# Varying a minibinder against prefoldin subunit alpha

A phenylalanine sits on a helix of prefoldin subunit alpha from Methanocorpusculaceae, offering an aromatic ring near a run of polar glutamines. It belongs to a broad site made of helices and short strands, which is the target of a 94-residue minibinder.

Target sequence: MASNTDQASLEQEVRSLQAYANEYSQQFELLTQQLRFIESARGEALASTESLEAFSGLEGDVPTLLNLGGGISVHAIVTDTKKILVGIGAGITVEKPVEEAITFLHDRVTEMDASAKRLSESLGKLQEQMRAVEQRMQEIYSQTQHR

Starting binder: SPSFADDPVYEMQKELVDDYEDVLSKKYPDVDFDIELQDDGSVEFVFEDEEHSGTLKFKNYGELFDAIQALNLLGLDKEELIKVLLKIKEQLDQ

Predicted starting complex, target first:
């Protein structure tokens, strides 16, 4: 005969497992969202690098299209292909030689790749914990409801 | 339960925070960094050089992560880094 102590112990364990499952699911969503952000930002950095490399090889005024959003563009002229305005964070913009701006973007992509790797490894560890919680809950379900 | 005594979310976030502190300290040896995940899940980011110091307080790891991506330190010299950190502190204090 199962005692009241045995039933109370299983009930406490189920509550703990449910709390872990909720916490792990929230963290999984957070890290997944962060990984998607890094992937999008990496694509933007690579596209910017390609544009800067193309502009750095040109002399004189370079005609281009300036995208205003909403499918609207205007004709523009890039008058300086050698000095680039770089946003370095917190709303701060600095002027850098184009070669330094290209190096900055390459270093940024390298850091994004390292960060994405760390996040992917953390996601893997988290999935192992989530599987362990699910397995234990299934074991308790089998013990209490079906032989 | 013993198998879940350690908080794996907290441990994962602590590892990510410690790795980031190590990267910054190696890149900027003249700046002292102390970045610590607190028991309540908040993060304190302390920086100091010869002339400047500050403490950035983030509500959680996610807020720190957003700042790390905004800080992108590759290509910044020390003066630019300190300027960005002080501006972020000002924004957080509001």
């Amino acid at each position: 005969m199962a005692s009241n102590t045995d039933q109370a112990s299983l009930e406490q364990e189920v509550r703990s497992l449910q709390a872990y499952a909720n916490e792990y699911s929230q963290q999984f969503e957070l890290l997944t969202q962060q990984l998607r952000f890094i992937e999008s930002a990496r694509g933007e950095a690579l596209a910017s690098t390609e544009s800067l490399e193309a502009f750095s090889g040109l002399e004189g005024d370079v005609p281009t299209l300036l995208n205003l959003g909403g499918g609207i563009s205007v004709h523009a002229i890039v008058t300086d292909t050698k000095k680039i305005l770089v946003g370095i964070g917190a709303g701060i913009t600095v002027e850098k030689p184009v070669e330094e701006a290209i190096t900055f973007l390459h270093d940024r992509v390298t850091e994004m790749d390292a960060s994405a790797k760390r996040l992917s490894e953390s996601l893997g560890k988290l999935q192992e914990q989530m599987r362990a919680v699910e397995q234990r809950m299934q074991e308790i379900y089998s013990q209490t409801q079906h032989r | 339960s013993p198998s879940f005594a350690d908080d794996p979310v907290y441990e994962m976030q602590k590892e990510l925070v410690d790795d980031y502190e190590d990267v910054l300290s190696k890149k900027y040896p003249d700046v002292d960094f102390d970045i610590e995940l607190q028991d309540d899940g908040s993060v304190e980011f302390v920086f100091e050089d010869e002339e400047h110091s500050g403490t950035l307080k983030f509500k959680n790891y996610g807020e720190l992560f957003d700042a790390i991506q905004a800080l992108n330190l590759l290509g910044l010299d020390k003066e630019e880094l300190i300027k960005v950190l002080l501006k972020i502190k000002e924004q957080l204090d509001q």

Nothing here is measured; every structure and outcome is a computed prediction.

In the starting model, the binder's first two helices lie against the target's helices, while its third meets the strands around target Ile88. Each design mutates the parent sequence, meaning the best one so far, and is compared with it.

## P8S and F65Q

The predicted effect of P8S with F65Q on binding is strongly detrimental. In the parent, Pro8 in the binder's first helix touches target Tyr24 and Gln129, and Phe65 in its second helix nestles among target Gln34, Ile38 and Leu119. The mutant cannot be placed reliably on the target.

Putting a polar amide against isoleucine and leucine plausibly costs hydrophobic packing, but the loss of proline could also be responsible. Neither mutation is kept.

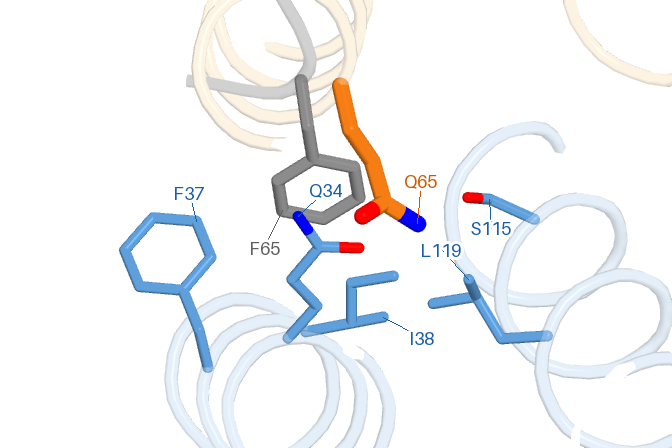
F65Q is overlaid on the parent's pose near target Gln34, Ile38 and Leu119, with the old side chain gray, the new one orange and target residues blue. Each close-up shows one of several predicted models, with close polar atoms joined by dashes; a bond that most other predictions lack is treated as absent in the text.

## L76Y

The affinity expected with L76Y trails far behind that of the parent sequence. Binder Leu76, in the loop before the third helix, rests against target Ile88. With tyrosine there, no convincing complex emerges.

Tyrosine is longer and more rigid than leucine and ends in a hydroxyl, so it may fit this nonpolar spot poorly. Leucine stays.

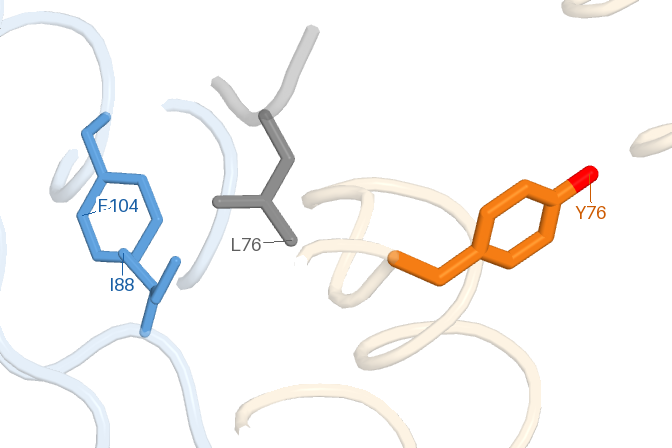
L76Y is laid onto the parent's pose beside target Ile88 and Phe104.

## V84L and I88M

With V84L and I88M, the binder is predicted to be much looser than its parent. Both positions lie in its third helix, where Val84 meets target Ile88 and the binder's own Ile88 only grazes target Ala90. The mutant's position on the target is uncertain.

Both replacements are hydrophobic, which suggests a problem of shape or reach, though either could be at fault. The pair is dropped.

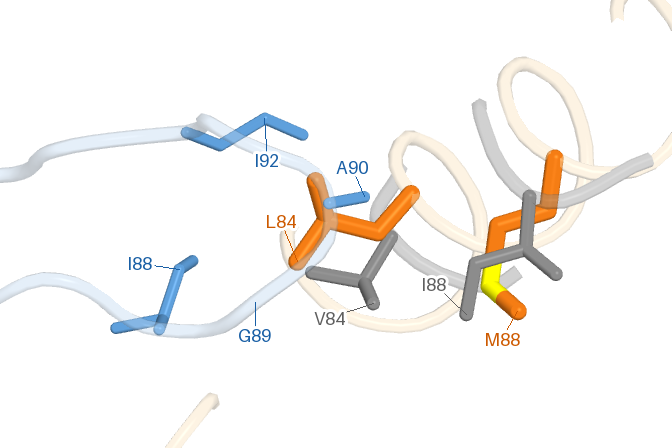
V84L and I88M are superimposed on the parent's pose by target Ile88, Gly89, Ala90 and Ile92.

## L16D and D19E

On this target, L16D with D19E is a probable impairment, and the computed loss is large. In the binder's first helix, Leu16 leans on target Arg118 and Asp19 just brushes it. The mutant has no dependable bound arrangement.

Acids near an arginine might look attractive. However, aspartate gives up leucine's nonpolar surface and is a poorer helix former, which may outweigh any attraction. The share due to D19E is unknown, and both are left behind.

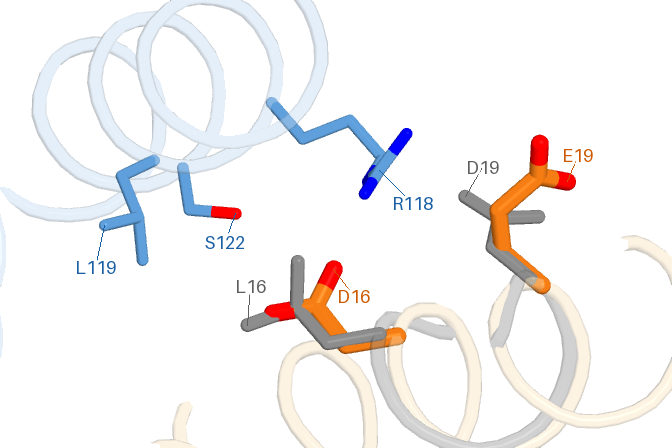
L16D and D19E appear on the parent's pose with target Arg118, Leu119 and Ser122.

## V9P

The modelled effect of V9P is severely detrimental. Binder Val9, in the first helix, lies against target Glu23, Tyr24 and Gln27, whereas the proline variant yields no trustworthy placement.

Proline restricts the backbone and lacks an amide hydrogen. Adding one directly after binder Pro8 may distort the start of the helix, and the parent keeps its valine.

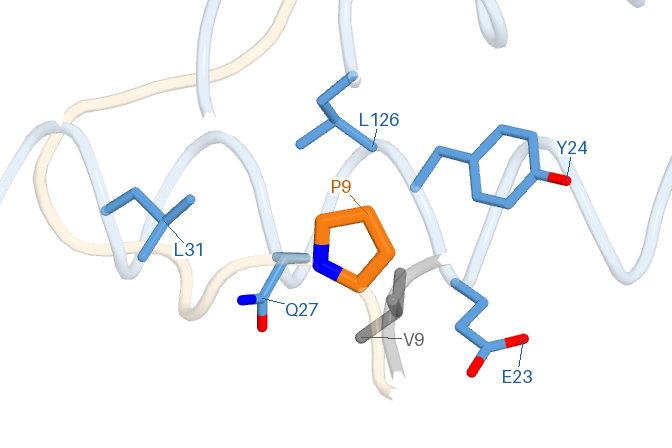
V9P is mapped onto the parent's pose near target Glu23, Tyr24 and Gln27.

## P8M and Y61H

The predicted affinity with P8M and Y61H falls far short of the parent's. Binder Pro8 contacts target Tyr24 and Gln129, while Tyr61, in the binder's second helix, skims target Leu30, Leu31, Gln34 and Leu119. How the mutant would sit is unresolved.

Both designs that replace Pro8 fare badly, hinting that its rigid ring is useful. Each carries another mutation, though, and here the smaller, more polar histidine could be to blame. Neither change carries forward.

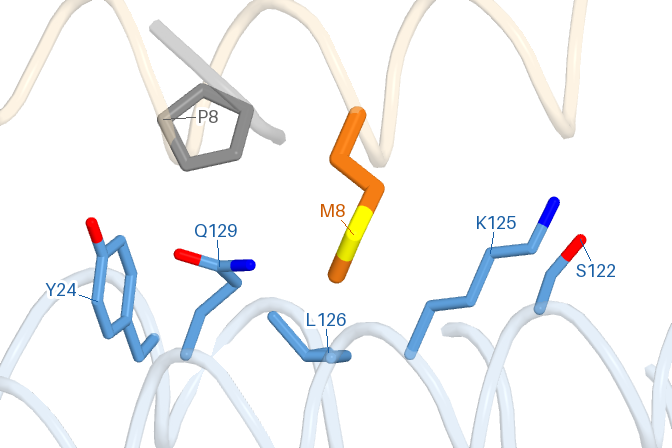
P8M is shown with target Tyr24, Leu126 and Gln129.

## Q69H

Q69H gives a binder expected to hold far more loosely than the parent. Gln69, in the binder's second helix, lies against the ring of target Phe37. The histidine variant settles into no clear binding position.

A flexible glutamine may fit where a stiff ring cannot, but the contacts do not explain so large a loss. Glutamine is retained.

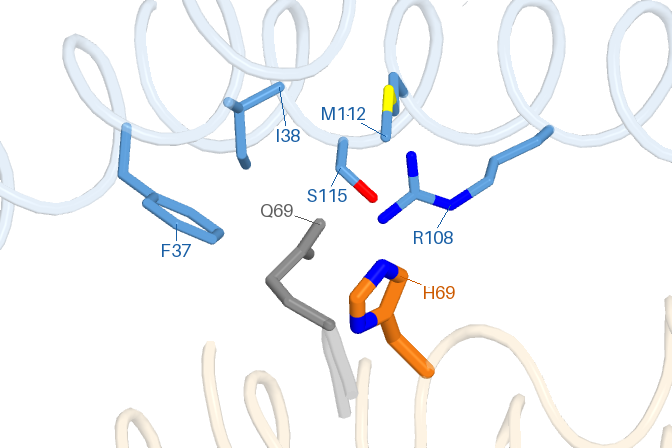
Q69H is shown near target Phe37, Ile38 and Met112.

## F4D and V9F

In the model, F4D with V9F is a probable wash. Phe4, in the binder's opening loop, packs against target Leu17, Tyr20, Ala132 and Val133 and has a backbone hydrogen bond to Tyr20. Aspartate keeps no lasting contact there. Binder Phe9 retains valine's contact with target Gln27 but not those with Glu23 and Tyr24, and elsewhere binder Leu76 picks up target Phe104.

The mutations might offset each other, or each might matter little. The parent sequence is unchanged.

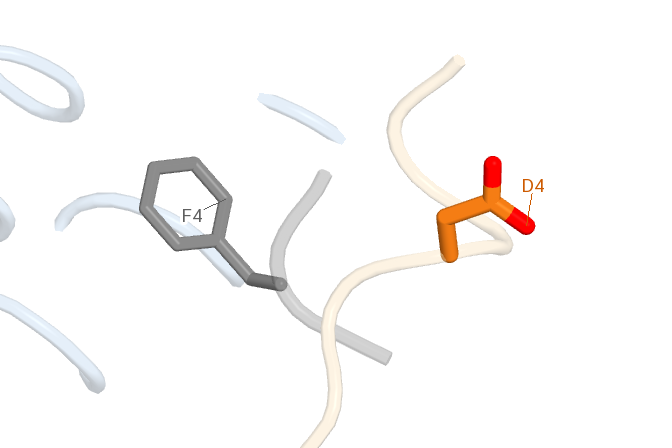
F4D is shown with the old binder laid onto the new pose and no target residue near enough to draw.

## V9Y and V23R

The computed affinity conferred by V9Y and V23R exceeds that of the parent sequence. Both are in the binder's first helix. Tyr9 keeps only target Gln27 from valine's former partners. Binder Val23 hardly reaches target Glu111, but the longer, positively charged Arg23 forms a salt bridge with it.

Binder Leu16, Phe65 and Leu76 also gain packing against target Leu119, Phe37 and Phe104, respectively. Binder Asp7 is no longer close to the like charge of target Glu23, although binder Gln13 loses its hydrogen bond to target Gln27.

The salt bridge is an appealing explanation, but the paired change cannot assign credit. Both mutations enter the parent sequence.

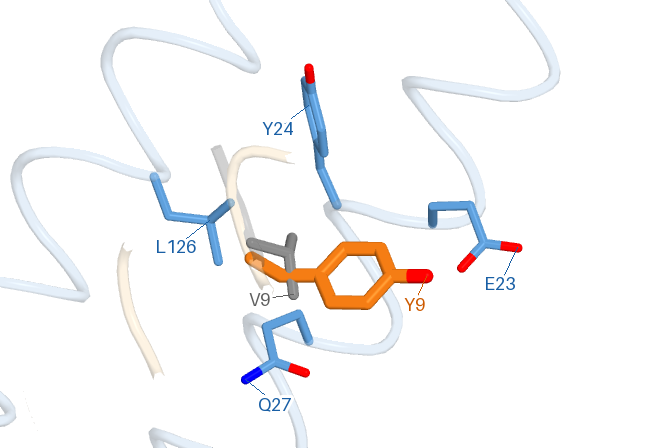
V9Y is shown with target Glu23, Tyr24, Gln27 and Leu126.

## G75V

G75V is modelled as a probable improvement. Gly75, in the loop between the binder's second and third helices, makes only glancing contact with target Phe104. Valine packs against that ring and against target Asp107, Arg108 and Glu111.

It likely fills space that glycine leaves empty, since even charged residues offer carbon stems to pack against. The gain comes despite binder Asp7 returning near target Glu23 and binder Phe4 losing its backbone hydrogen bond to target Tyr20. G75V is carried forward.

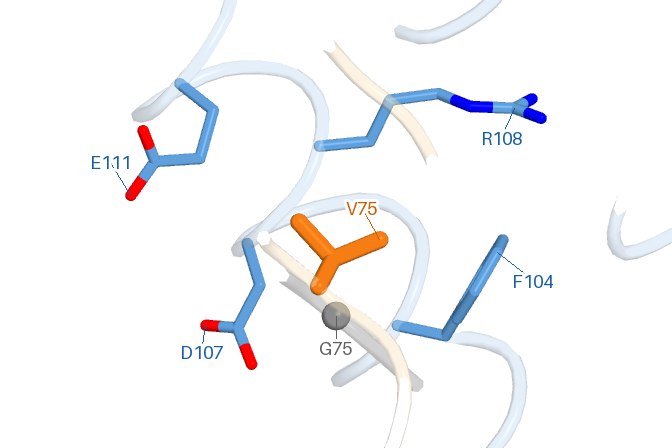
G75V is shown among target Phe104, Asp107, Arg108 and Glu111.

## E80D

The predicted effect of E80D on binding is detrimental. Glu80, in the binder's third helix, touches target Ile88 and forms a salt bridge with target Lys96. Aspartate preserves the packing but loses the bridge, probably because it is one carbon shorter.

Added contacts from binder Pro8, Gln69 and Asn72 to target Gln129, Ile38 and Arg108, respectively, do not make up the difference. Glutamate stays.

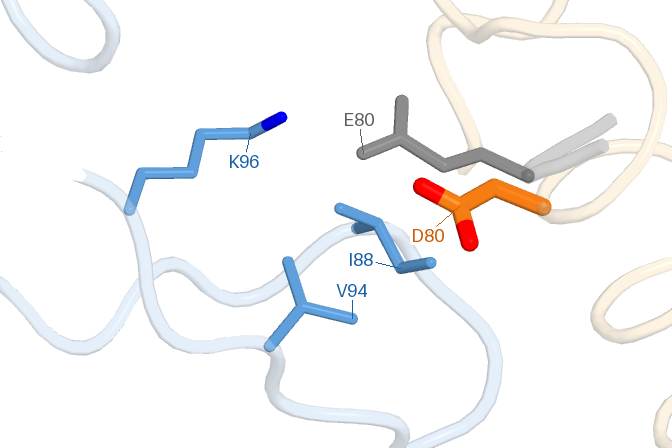
E80D is shown beside target Ile88, Val94 and Lys96.

## Y9F

The affinity expected with Y9F roughly equals the parent's. In the current parent, binder Tyr9 touches target Glu23 and Gln27, while phenylalanine touches only Gln27.

The side chains differ by just a hydroxyl, so that group appears to contribute little. With no advantage to the swap, tyrosine remains.

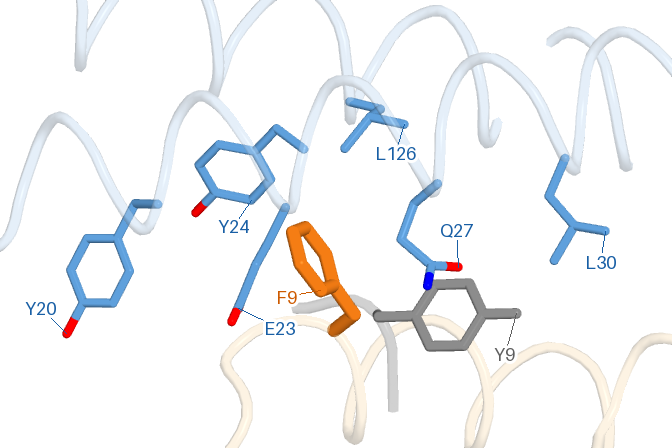
Y9F is shown near target Tyr20, Glu23, Tyr24 and Gln27.

## N72R

With N72R, the modelled binder is likely looser than its parent. Asn72, in the loop after the binder's second helix, lightly touches target Arg108. Arginine brings its own positive charge close to that residue.

Repulsion is the natural inference, as this arginine faces a base where binder Arg23 finds an acid. The neutral asparagine is kept.

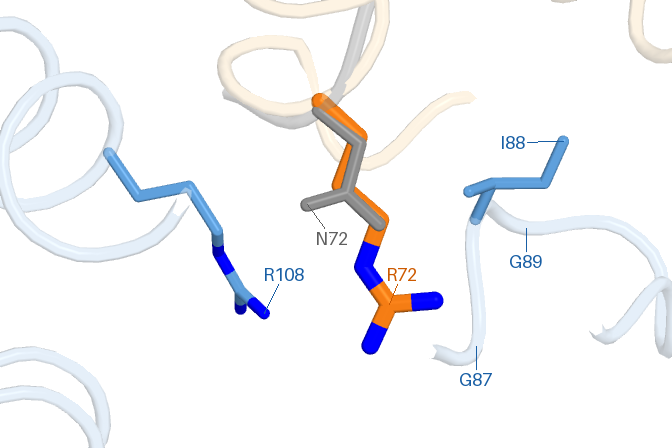
N72R is shown with target Gly87, Ile88, Gly89 and Arg108.

## F4D

F4D alone is, by prediction, a probable wash. Binder Phe4 rests on target Leu17, Ala132 and Val133 in this parent, and aspartate again has no persistent partner.

The contacts would suggest a penalty, yet neither design containing F4D shows one. Perhaps packing from a loop near the chain's end adds little. The parent retains Phe4.

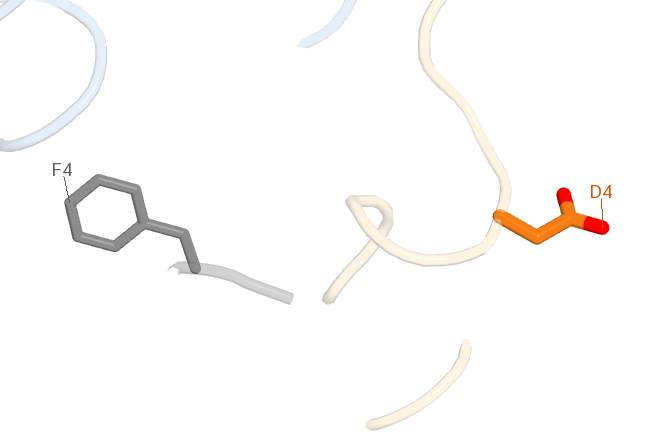
F4D is shown with the parent superimposed on the new pose, with no target residue within drawing range.

## L71N

The computed effect of L71N on binding is favorable. Leu71, at the end of the binder's second helix, has no consistent contact with the target. Asparagine settles against target Gly89 and hydrogen bonds to the backbone of target Ala90. Backbone groups in a turn are often available for hydrogen bonding, which may be why a small amide suits this spot.

Binder Tyr9, Met12 and Tyr61 gain packing with target Gln26, Tyr24 and Leu30, respectively, while binder Met12 leaves target Ser122 and binder Lys83 leaves target Ile92. L71N is kept.

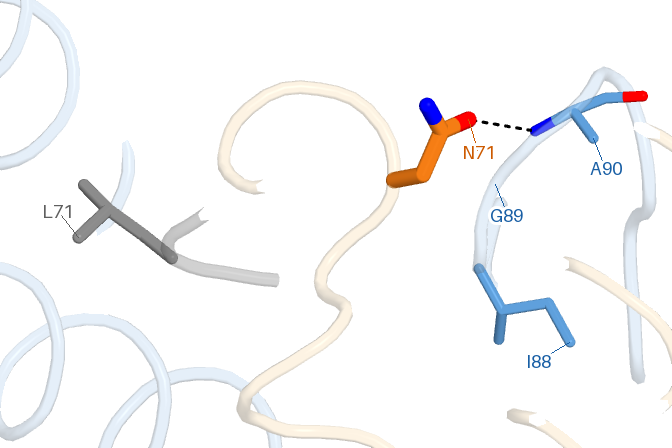
L71N is shown with the old binder laid onto the new pose, beside target Ile88, Gly89 and Ala90.

## The resulting design

The best design of the series combines V9Y, V23R, L71N and G75V. It is predicted to bind far better than the starting binder, with a confidently modelled interface.

Final sequence: SPSFADDPYYEMQKELVDDYEDRLSKKYPDVDFDIELQDDGSVEFVFEDEEHSGTLKFKNYGELFDAIQANNLLVLDKEELIKVLLKIKEQLDQ

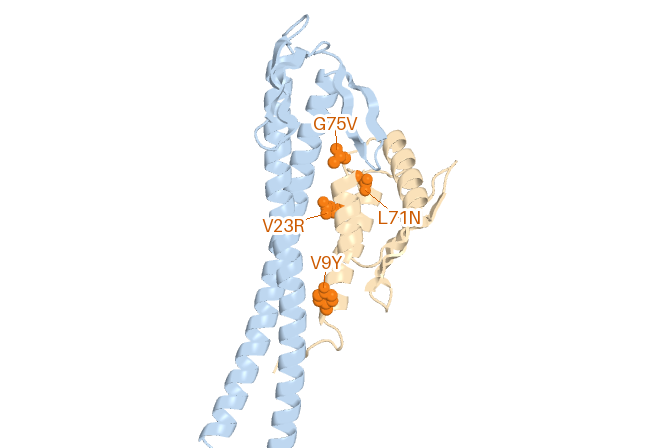
The whole final complex shows the target in pale blue and the binder in pale orange, with side chains that differ from the start as orange spheres.

## What this target wants from a binder

Along the target's helices, the predictions favor keeping binder Phe65 and Gln69 against the patch around target Phe37, with Pro8 and Leu16 in the binder's first helix. Of these, only Gln69 is tested alone. Binder position 9 accepts tyrosine or phenylalanine against target Gln27, and binder Arg23, favored together with Tyr9, supplies a positive charge opposite target Glu111. Binder Phe4 seems dispensable despite its packing.

Around the target's strands and Phe104, the predictions favor closely fitted binder side chains: a small amide at 71 for the backbone of target Ala90, a compact valine at 75 for target Phe104, leucine at 76 for target Ile88, and an acid at 80 long enough to reach target Lys96.

They disfavor proline at binder position 9, histidine at 69, tyrosine at 76, a shortened acid at 80 and a positive charge at 72 beside target Arg108. They also favor leaving binder Val84 and Ile88 in place, since even a seemingly mild pair of hydrophobic swaps there brings a large predicted loss.